# Side-chain replacements in a nanobody against a bacterial NifU family protein

The target was a bacterial NifU family protein.

Target sequence: MKEQLIDLNDHMATIEQRVLEVLHNVNWMLEAHDSSAELIEVNGNTVIIRCIGACADCETDCVGVAFQERMPDIELILQ

Starting nanobody, numbered sequentially along the chain: EVQLQASGGGLVQAGGSLRLSCAASRSISGFLFMGWYRQAPGKQRELVASIFRRGSTQYPDSVKGRFAISRDNAENTVYLQMNSLKPEDTAVYYCNTGTAEEGEFWGQGTQVTVSS

Predicted structure:
């Protein structure tokens, strides 16, 4: 029981932690374009991220590409 | 660990042109973004040109129409063409880039001085 709960928590924490690390690694260029991205939800392997700001290329060419490279197994939804 | 070297700066009269180069120690085709920044004494560093992996570019109003960023993946080099230079363009110019795994890297700067 405890091992299964730890595995579920580790899985969710691992996905969320990996998401936050990717967002951290791209934040420098988002900020340079007066933009930001925030994690909205992790639901299984589905990750919802909201992109904020005027930089449309930051959403697709940085956030989208970064997640394709670092986390290709998730389903990414950019809002 | 990416090494970036900016070069091509110098002294130029107002109205003139310069082309800066930023040579990278590895292939630039994998970078998410490449940018040129400048910093004048006593001022905050500012972004003056951006090129994204898919080739789109962005510029602040202060340089739009005068500066053009480009890249040559075969030479692992990013360029900044600066036209119609003004004394207020005087600054040290830096290039920067980053990857999703490693984050941000900065190069050494090159001095641009525009005399009136």
């Amino acid at each position: 029981m405890k091992e299964q709960l730890i595995d579920l928590n580790d899985h969710m924490a691992t996905i969320e932690q990996r998401v936050l690390e990717v967002l951290h690694n791209v934040n420098w260029m988002l900020e340079a374009h007066d933009s930001s991205a925030e994690l909205i939800e992790v639901n299984g392997n589905t990750v919802i991220i909201r992109c904020i700001g005027a930089c449309a290329d930051c959403e697709t060419d940085c956030v989208g590409v970064a997640f394709q490279e670092r986390m290709p197994d998730i389903e990414l939804i950019l809002q | 660990e990416v090494q970036l070297q900016a070069s091509g700066g110098g002294l130029v009269q107002a109205g003139g042109s310069l082309r800066l180069s930023c040579a990278a120690s590895r292939s630039i085709s994998g970078f998410l973004f490449m940018g040129w920044y400048r910093q004048a004494p006593g001022k905050q560093r500012e972004l003056v040109a951006s090129i994204f992996r898919r080739g789109s570019t962005q510029y602040p109003d202060s340089v739009k129409g005068r500066f053009a960023i480009s890249r040559d993946n075969a030479e692992n080099t990013v360029y900044l063409q600066m036209n119609s230079l003004k004394p207020e363009d005087t600054a040290v110019y830096y290039c920067n880039t980053g990857t999703a795994e490693e984050g941000e890297f900065w190069g050494q700067g090159t001095q641009v001085t525009v005399s009136s």

All structures and binding changes were computational predictions, and none was measured in the laboratory.

## CDR1, CDR2 and the surface around target Trp28 and His33

The first variant changed binder Phe52 to Asn, replacing a CDR2 ring that lay against target Met29, His33, Asp57, Cys58 and Asp61. Its predicted binding was weaker than that of the starting design, which remained the incumbent, or best design so far. Asn52 only grazed target Cys58 and Cys62, and neighbouring hydrogen bonds to target Asp57 disappeared. A small amide probably could not fill the ring's space.

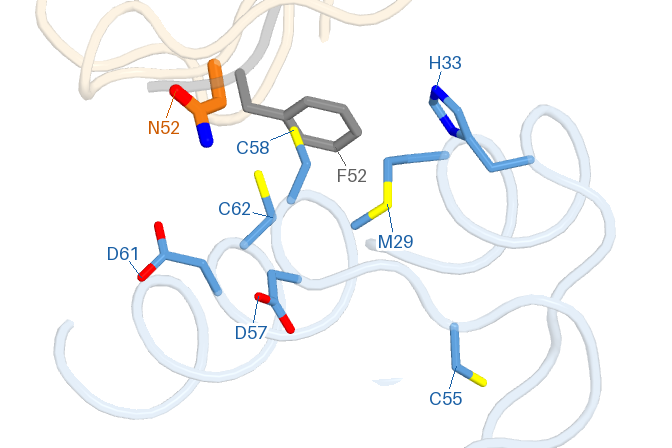
Binder Phe52 (old side chain, gray) to Asn (new, orange), with target Met29, His33, Cys55, Asp57, Cys58, Asp61 and Cys62 (blue). In every panel, a dashed line is a polar contact in that particular model; the text goes by what most predictions agree on, which may be fewer bonds.

Binder Leu32 to Tyr, Phe52 to Tyr and Glu102 to Ala were combined. Leu32 had rested on target Val65 and Ala66, while Glu102 skimmed target Asn25. This binder underperformed the incumbent in the prediction. It docked differently, with Tyr32 on target Trp28 and Tyr52 hydrogen-bonded to the backbone of target Leu23 and His24. The tyrosines may have fitted the original site poorly.

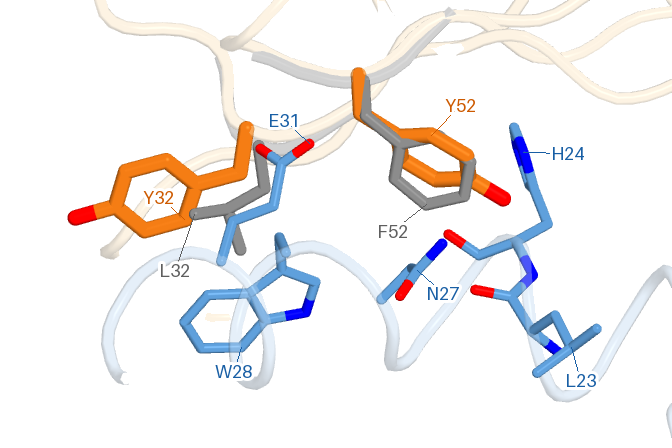
Binder Phe52 to Tyr and Leu32 to Tyr, with the old binder laid onto the new pose, beside target Leu23, His24, Asn27, Trp28 and Glu31.

The next variant carried Ser50 to Gln, Ser56 to Arg and Gly103 to Trp. The binder's serines had hydrogen-bonded to target His33 and Asp57, respectively, and Gly103 lay near target Asn25 and Trp28. The replacements made predicted binding far weaker. No reliable complex emerged, possibly because one or more of the larger side chains crowded the interface.

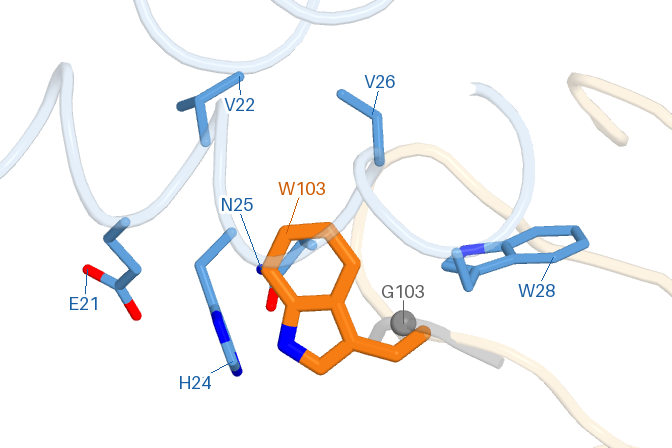
Binder Gly103 to Trp, laid onto the earlier design's pose, with target Glu21, Val22, His24, Asn25, Val26 and Trp28.

Binder Leu32 to Ile, Phe33 to Ile and Phe52 to Ile altered three packing residues, of which Phe33 had covered target Trp28, Met29 and His33. The variant showed greatly reduced predicted binding and could not be placed with confidence. Hydrophobicity alone was apparently insufficient, and β-branched side chains may have had an unsuitable shape.

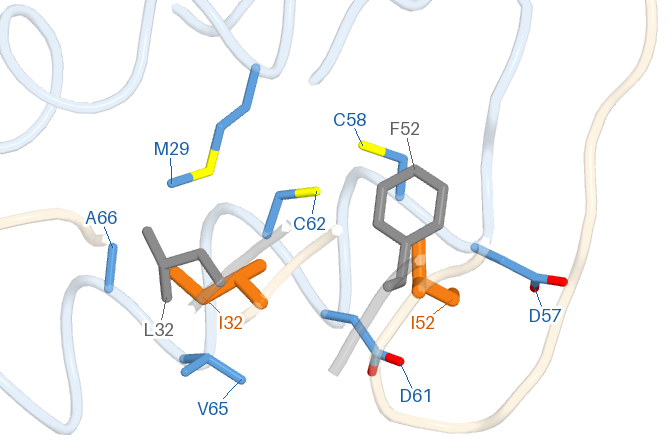
Binder Phe52 to Ile and Leu32 to Ile, with target Met29, Asp57, Cys58, Asp61, Cys62, Val65 and Ala66.

## CDR3 and the neighbouring loops along the target helices

Binder Gly98 to Met added a side chain where CDR3 had lightly brushed target Trp28. This rendered the modelled binder far less adherent, with no dependable docking geometry. The position probably lacked room for methionine, or the loop needed glycine's backbone flexibility.

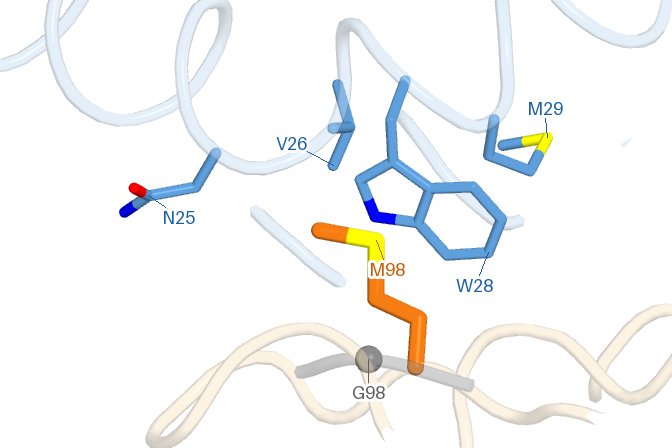
Binder Gly98 to Met, with target Asn25, Val26, Trp28 and Met29.

Binder Gly30 to Lys, Leu32 to Met and Phe52 to His followed. Gly30 had just reached target Glu69, while Leu32 and Phe52 covered the patches around target Val65 and Met29. Binding was computed to be far weaker than the incumbent's. The pose was too uncertain to interpret, although a smaller, more polar ring at position 52 could have contributed.

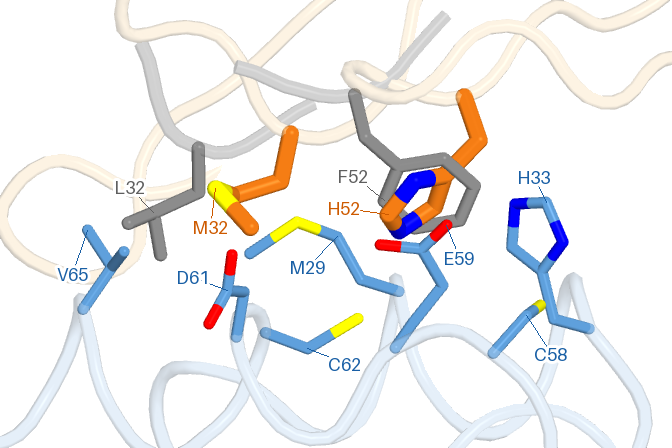
Binder Phe52 to His and Leu32 to Met, with target Met29, His33, Cys58, Glu59, Asp61, Cys62 and Val65.

Another variant combined binder Arg53 to Val, Glu101 to Ala and Glu104 to Val. Arg53 had touched target Val65 and formed a salt bridge with Glu69, Glu101 had contacted target Asn25 and Arg70, and Glu104 had lain on target Trp28. This binder was predicted to outperform the incumbent, and all three replacements were carried forward. Val53 met target Asp61 and Val65 without the salt bridge, and Ala101 kept both contacts, including a backbone hydrogen bond to target Asn25. Val104 plausibly suited the target's indole ring better than a carboxylate had, but its contribution was not isolated.

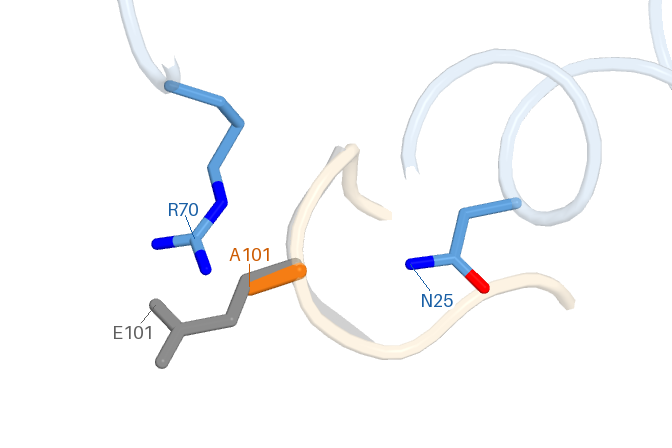
Binder Glu101 to Ala, with target Asn25 and Arg70.

Binder Ser29 to Glu, Phe33 to Met and Gln58 to Tyr came next. Ser29 had no persistent contact, Phe33 lay on target Trp28, Met29 and His33, and Gln58 hydrogen-bonded to target Asp57. The variant showed improved predicted binding and became the incumbent. Met33 retained the ring's partners, Tyr58 settled against target His33, and Glu29 stayed unengaged. A flexible methionine and added aromatic packing may have enclosed that histidine better, though neither could be credited alone.

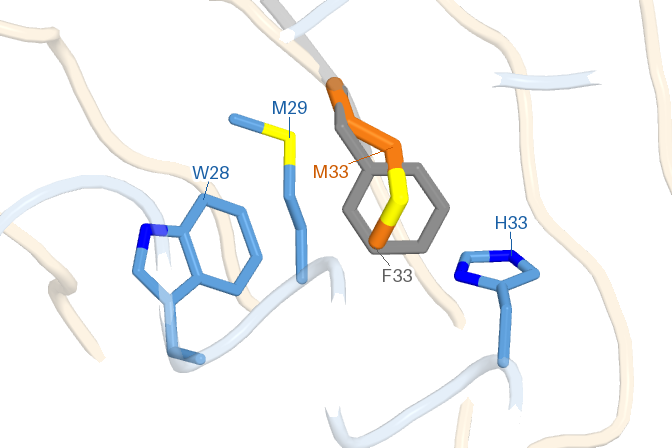
Binder Phe33 to Met, with target Trp28, Met29 and His33.

Binder Leu32 to Met, Ser50 to Thr and Gly103 to Thr were tested together. Leu32 now touched target Val26, Met29, Val65 and Ala66, Ser50 still hydrogen-bonded to target His33, and Gly103 bordered target Asn25 and Trp28. The replacements made computed binding much weaker and left no trustworthy pose. Even modest changes in shape may have been hard to accommodate at one or more of these sites.

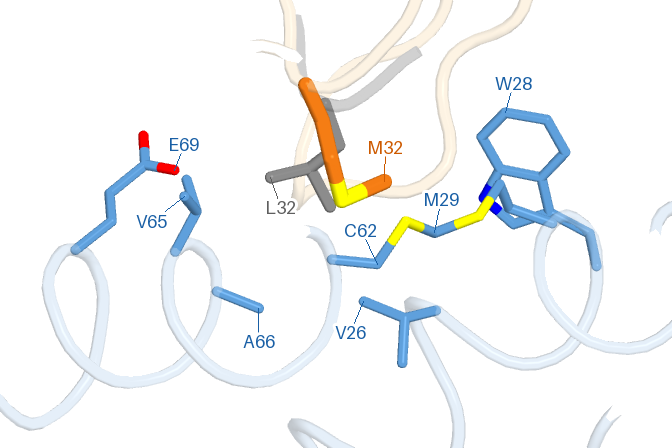
Binder Leu32 to Met, with target Val26, Trp28, Met29, Cys62, Val65, Ala66 and Glu69.

Binder Arg54 to Thr shortened a side chain that leaned on target Asp61. The replacement rendered the binder more adherent in the prediction and was retained. Thr54 made only glancing contact with target Asp61 and Cys62, so the contacts did not explain the gain. Arg54 had already lost its initial salt bridge to Asp61, and immobilizing it may have cost more than it returned.

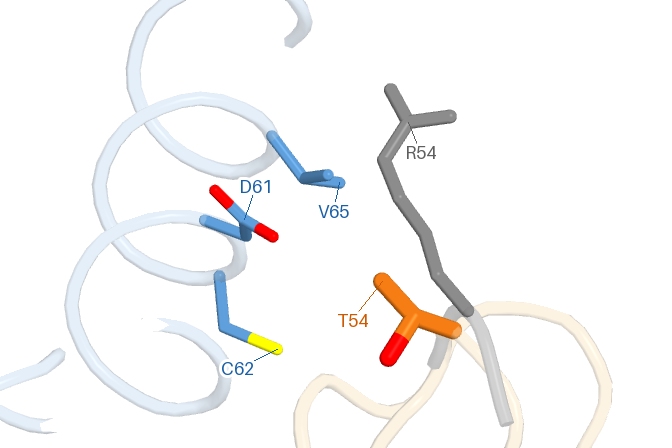
Binder Arg54 to Thr, with target Asp61, Cys62 and Val65.

Within CDR3, Thr97 to Phe, Ala100 to Tyr and Val104 to Trp were combined. Thr97 had skimmed target Trp28 and Val104 had rested on it. Ala100 had sat against target Ala66 and Arg70, its backbone hydrogen-bonded to target Asn25. Predicted binding was far weaker than that of the incumbent. No credible complex formed, suggesting that this closely fitted loop could not accept so much aromatic bulk.

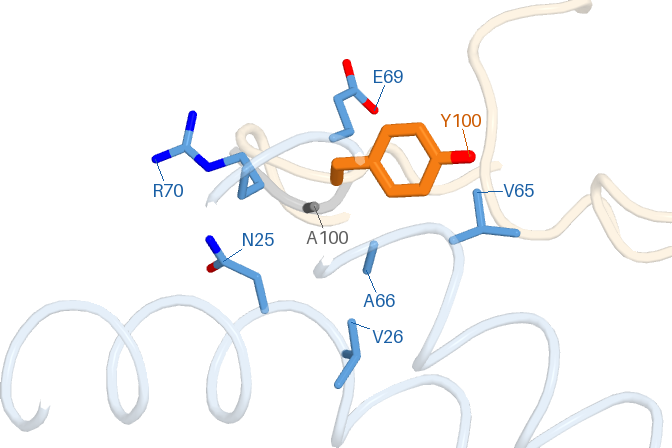
Binder Ala100 to Tyr, with target Asn25, Val26, Val65, Ala66, Glu69 and Arg70.

## CDR2 and the framework near target Ala32 and Cys58

Binder Ser50 to Leu, Val53 to Leu and Tyr58 to Thr altered two partners of target His33 and, at position 53, a partner of target Val65. This binder was predicted to underperform the incumbent by a wide margin. All three residues kept their partners, but Leu50, now also touching target Ala32, could not supply the hydrogen bond. Binder Met33 lost target His33, and framework Tyr37 and Leu47 lost target Ala32. Leu50 may have wedged the surfaces apart.

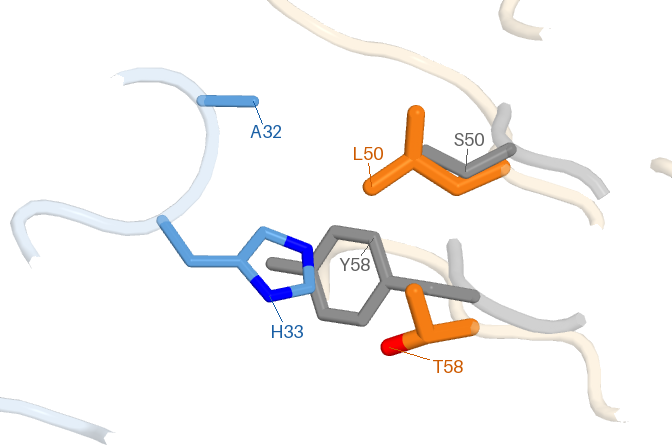
Binder Ser50 to Leu and Tyr58 to Thr, with target Ala32 and His33.

Binder Ser56 to Asn, Tyr58 to His and Val104 to Glu affected a slight contact with target Cys58 and firmer ones with target His33 and Trp28, respectively. Together they made predicted binding weaker. Each new side chain lay against the same partner, but binder Tyr37 lost target Ala32 and binder Asn96 lost target Trp28. The more polar residues at 58 and 104 may have been poorer companions for the target's rings.

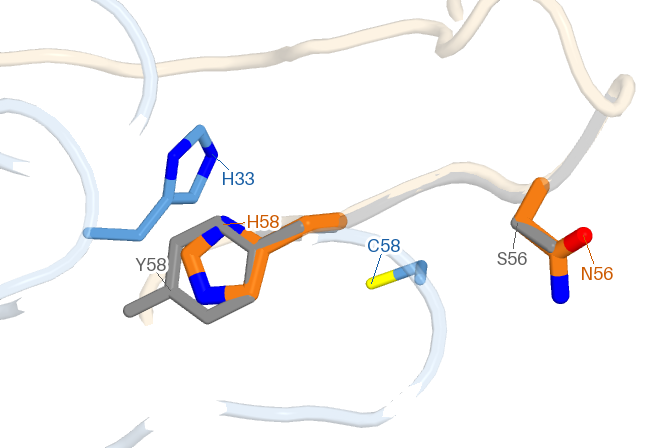
Binder Tyr58 to His and Ser56 to Asn, with target His33 and Cys58.

The following variant carried binder Phe52 to Leu, Thr97 to Pro and Gly103 to Leu. Phe52 now contacted target Met29, His33, Cys58, Glu59 and Cys62, and the other two bordered target Trp28. It showed sharply reduced predicted binding, and its placement was unresolved. Introducing proline and removing glycine could have distorted CDR3, compounding the loss of the ring.

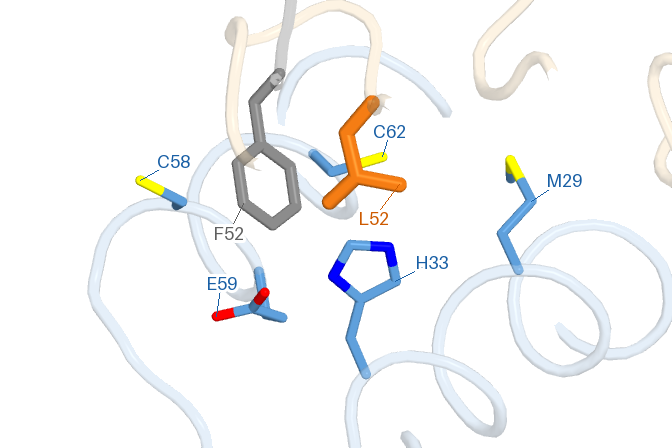
Binder Phe52 to Leu, with target Met29, His33, Cys58, Glu59 and Cys62.

Binder Phe52 to Leu was also combined with Asn96 to Gln and Gly98 to Ser. Asn96 had rested against target Trp28, which Gly98 only brushed. The set rendered the modelled binder less adherent. Leu52 kept most of the ring's partners but missed target His33, and binder Gln96 and Met33 lost target Trp28. Ser98 lightly touched target Trp28 and Met29. Thinner packing around both target rings was a likely cause.

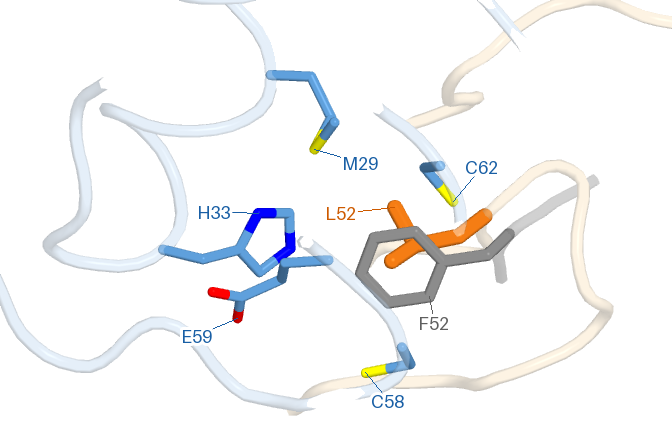
Binder Phe52 to Leu, beside target Met29, His33, Cys58, Glu59 and Cys62.

Binder Phe52 to Leu then accompanied Ser56 to Val and Ala101 to Tyr. Ser56 had grazed target Cys58, and Ala101 had engaged target Asn25 and Arg70. Binding was predicted to be far weaker than the incumbent's. Val56 met target Cys58, and Tyr101 added a hydrogen bond to the backbone of target Glu69. However, binder Leu52 and Leu47 missed target His33, and binder Tyr37 lost target Ala32. The added contacts apparently could not compensate for a loosened grip on this patch.

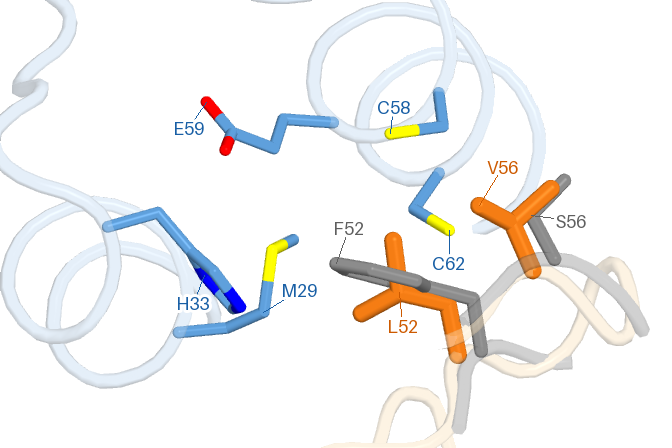
Binder Phe52 to Leu and Ser56 to Val, with target Met29, His33, Cys58, Glu59 and Cys62.

## The patches at target Val65 and His33

Binder Leu32 to Val, Val53 to Gly and Ala100 to Ile were introduced together. Leu32 had touched target Val26 and Ala66, Val53 target Val65, and Ala100 target Asn25, Ala66 and Arg70. The replacements made expected binding far weaker, and no well-defined pose resulted. Trimming two side chains may have left gaps, while enlarging the third may have caused crowding.

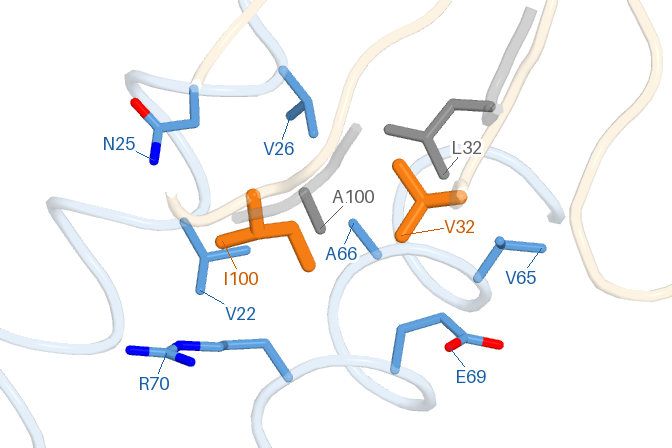
Binder Ala100 to Ile and Leu32 to Val, with target Val22, Asn25, Val26, Val65, Ala66, Glu69 and Arg70.

Binder Ser50 to Asn changed only the hydrogen-bond partner of target His33. The variant showed reduced predicted binding. Asn50 preserved the bond, but binder Met33 lost target His33, and binder Tyr37 and Leu47 lost target Ala32. The same losses had accompanied Leu50, suggesting that extra size here displaced neighbours regardless of polarity.

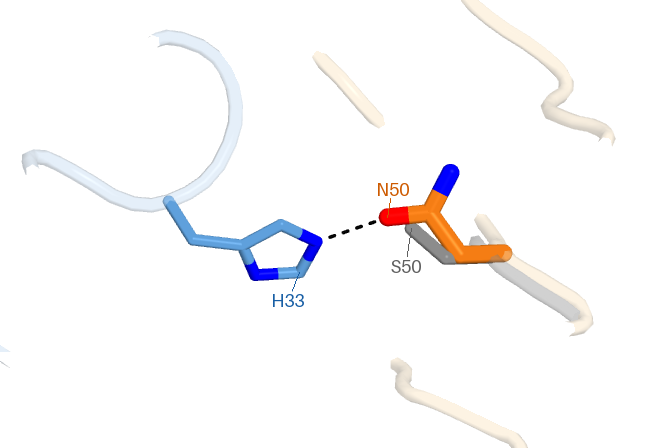
Binder Ser50 to Asn, with target His33.

Binder Val53 to His, Glu102 to Gly and Gly103 to Arg changed a partner of target Val65 and two residues marginally touching target Asn25. This binder was computed to underperform the incumbent. Gly102 formed a backbone hydrogen bond with target Asn25, but His53 made only faint contacts and Arg103 no steady ones. Binder Leu32 moved from target Val26 and Ala66 to Trp28 and Cys62, and binder Asn96 lost target Trp28. The disturbed packing probably outweighed the new bonding.

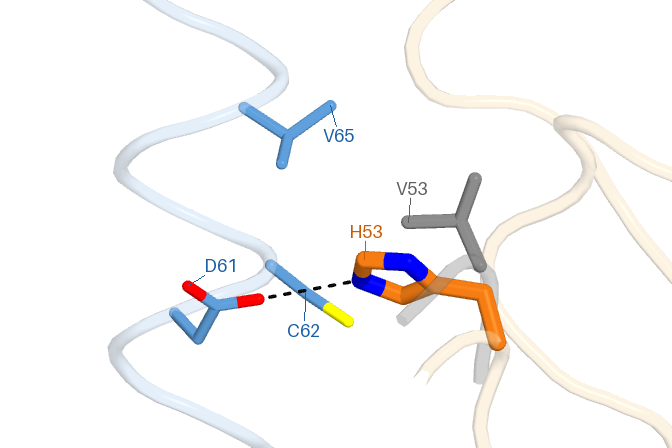
Binder Val53 to His, with target Asp61, Cys62 and Val65.

## The interface as a whole

The best design carried Ser29 to Glu, Phe33 to Met, Arg53 to Val, Arg54 to Thr, Gln58 to Tyr, Glu101 to Ala and Glu104 to Val. It was predicted to bind far better than the starting nanobody, with a confidently modelled interface.

Final sequence: EVQLQASGGGLVQAGGSLRLSCAASRSIEGFLMMGWYRQAPGKQRELVASIFVTGSTYYPDSVKGRFAISRDNAENTVYLQMNSLKPEDTAVYYCNTGTAAEGVFWGQGTQVTVSS

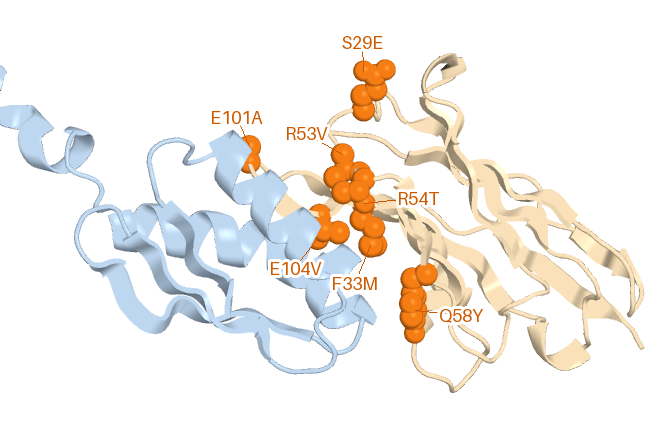
The whole final complex, with the target pale blue, the binder pale orange and side chains that differ from the start as orange spheres.

The predictions favored a closely fitted, largely uncharged binder surface. Around target Met29, Ala32 and His33, they favored phenylalanine at binder position 52 and a small hydrogen-bonding serine at 50, supported by Met33, Tyr58 and framework Tyr37 and Leu47. Aliphatic binder Leu32 and Val53 covered target Val26, Val65 and Ala66, with threonine preferred to arginine at 54. In CDR3, Asn96 and Val104 met target Trp28, while compact Ala100 and Ala101 lay on target Arg70 and hydrogen-bonded through their backbones to target Asn25.

The clearest changes to avoid, each tested alone, were binder Phe52 to Asn, Ser50 to Asn and Gly98 to Met. Every variant that replaced binder Leu32 or Phe52, or enlarged Ser50, Ala100 or Gly103, also fared worse, although combined replacements left individual effects uncertain. Overall, the predictions favored preserving the packing around target Trp28 and His33 over adding bulk or hydrogen bonds elsewhere.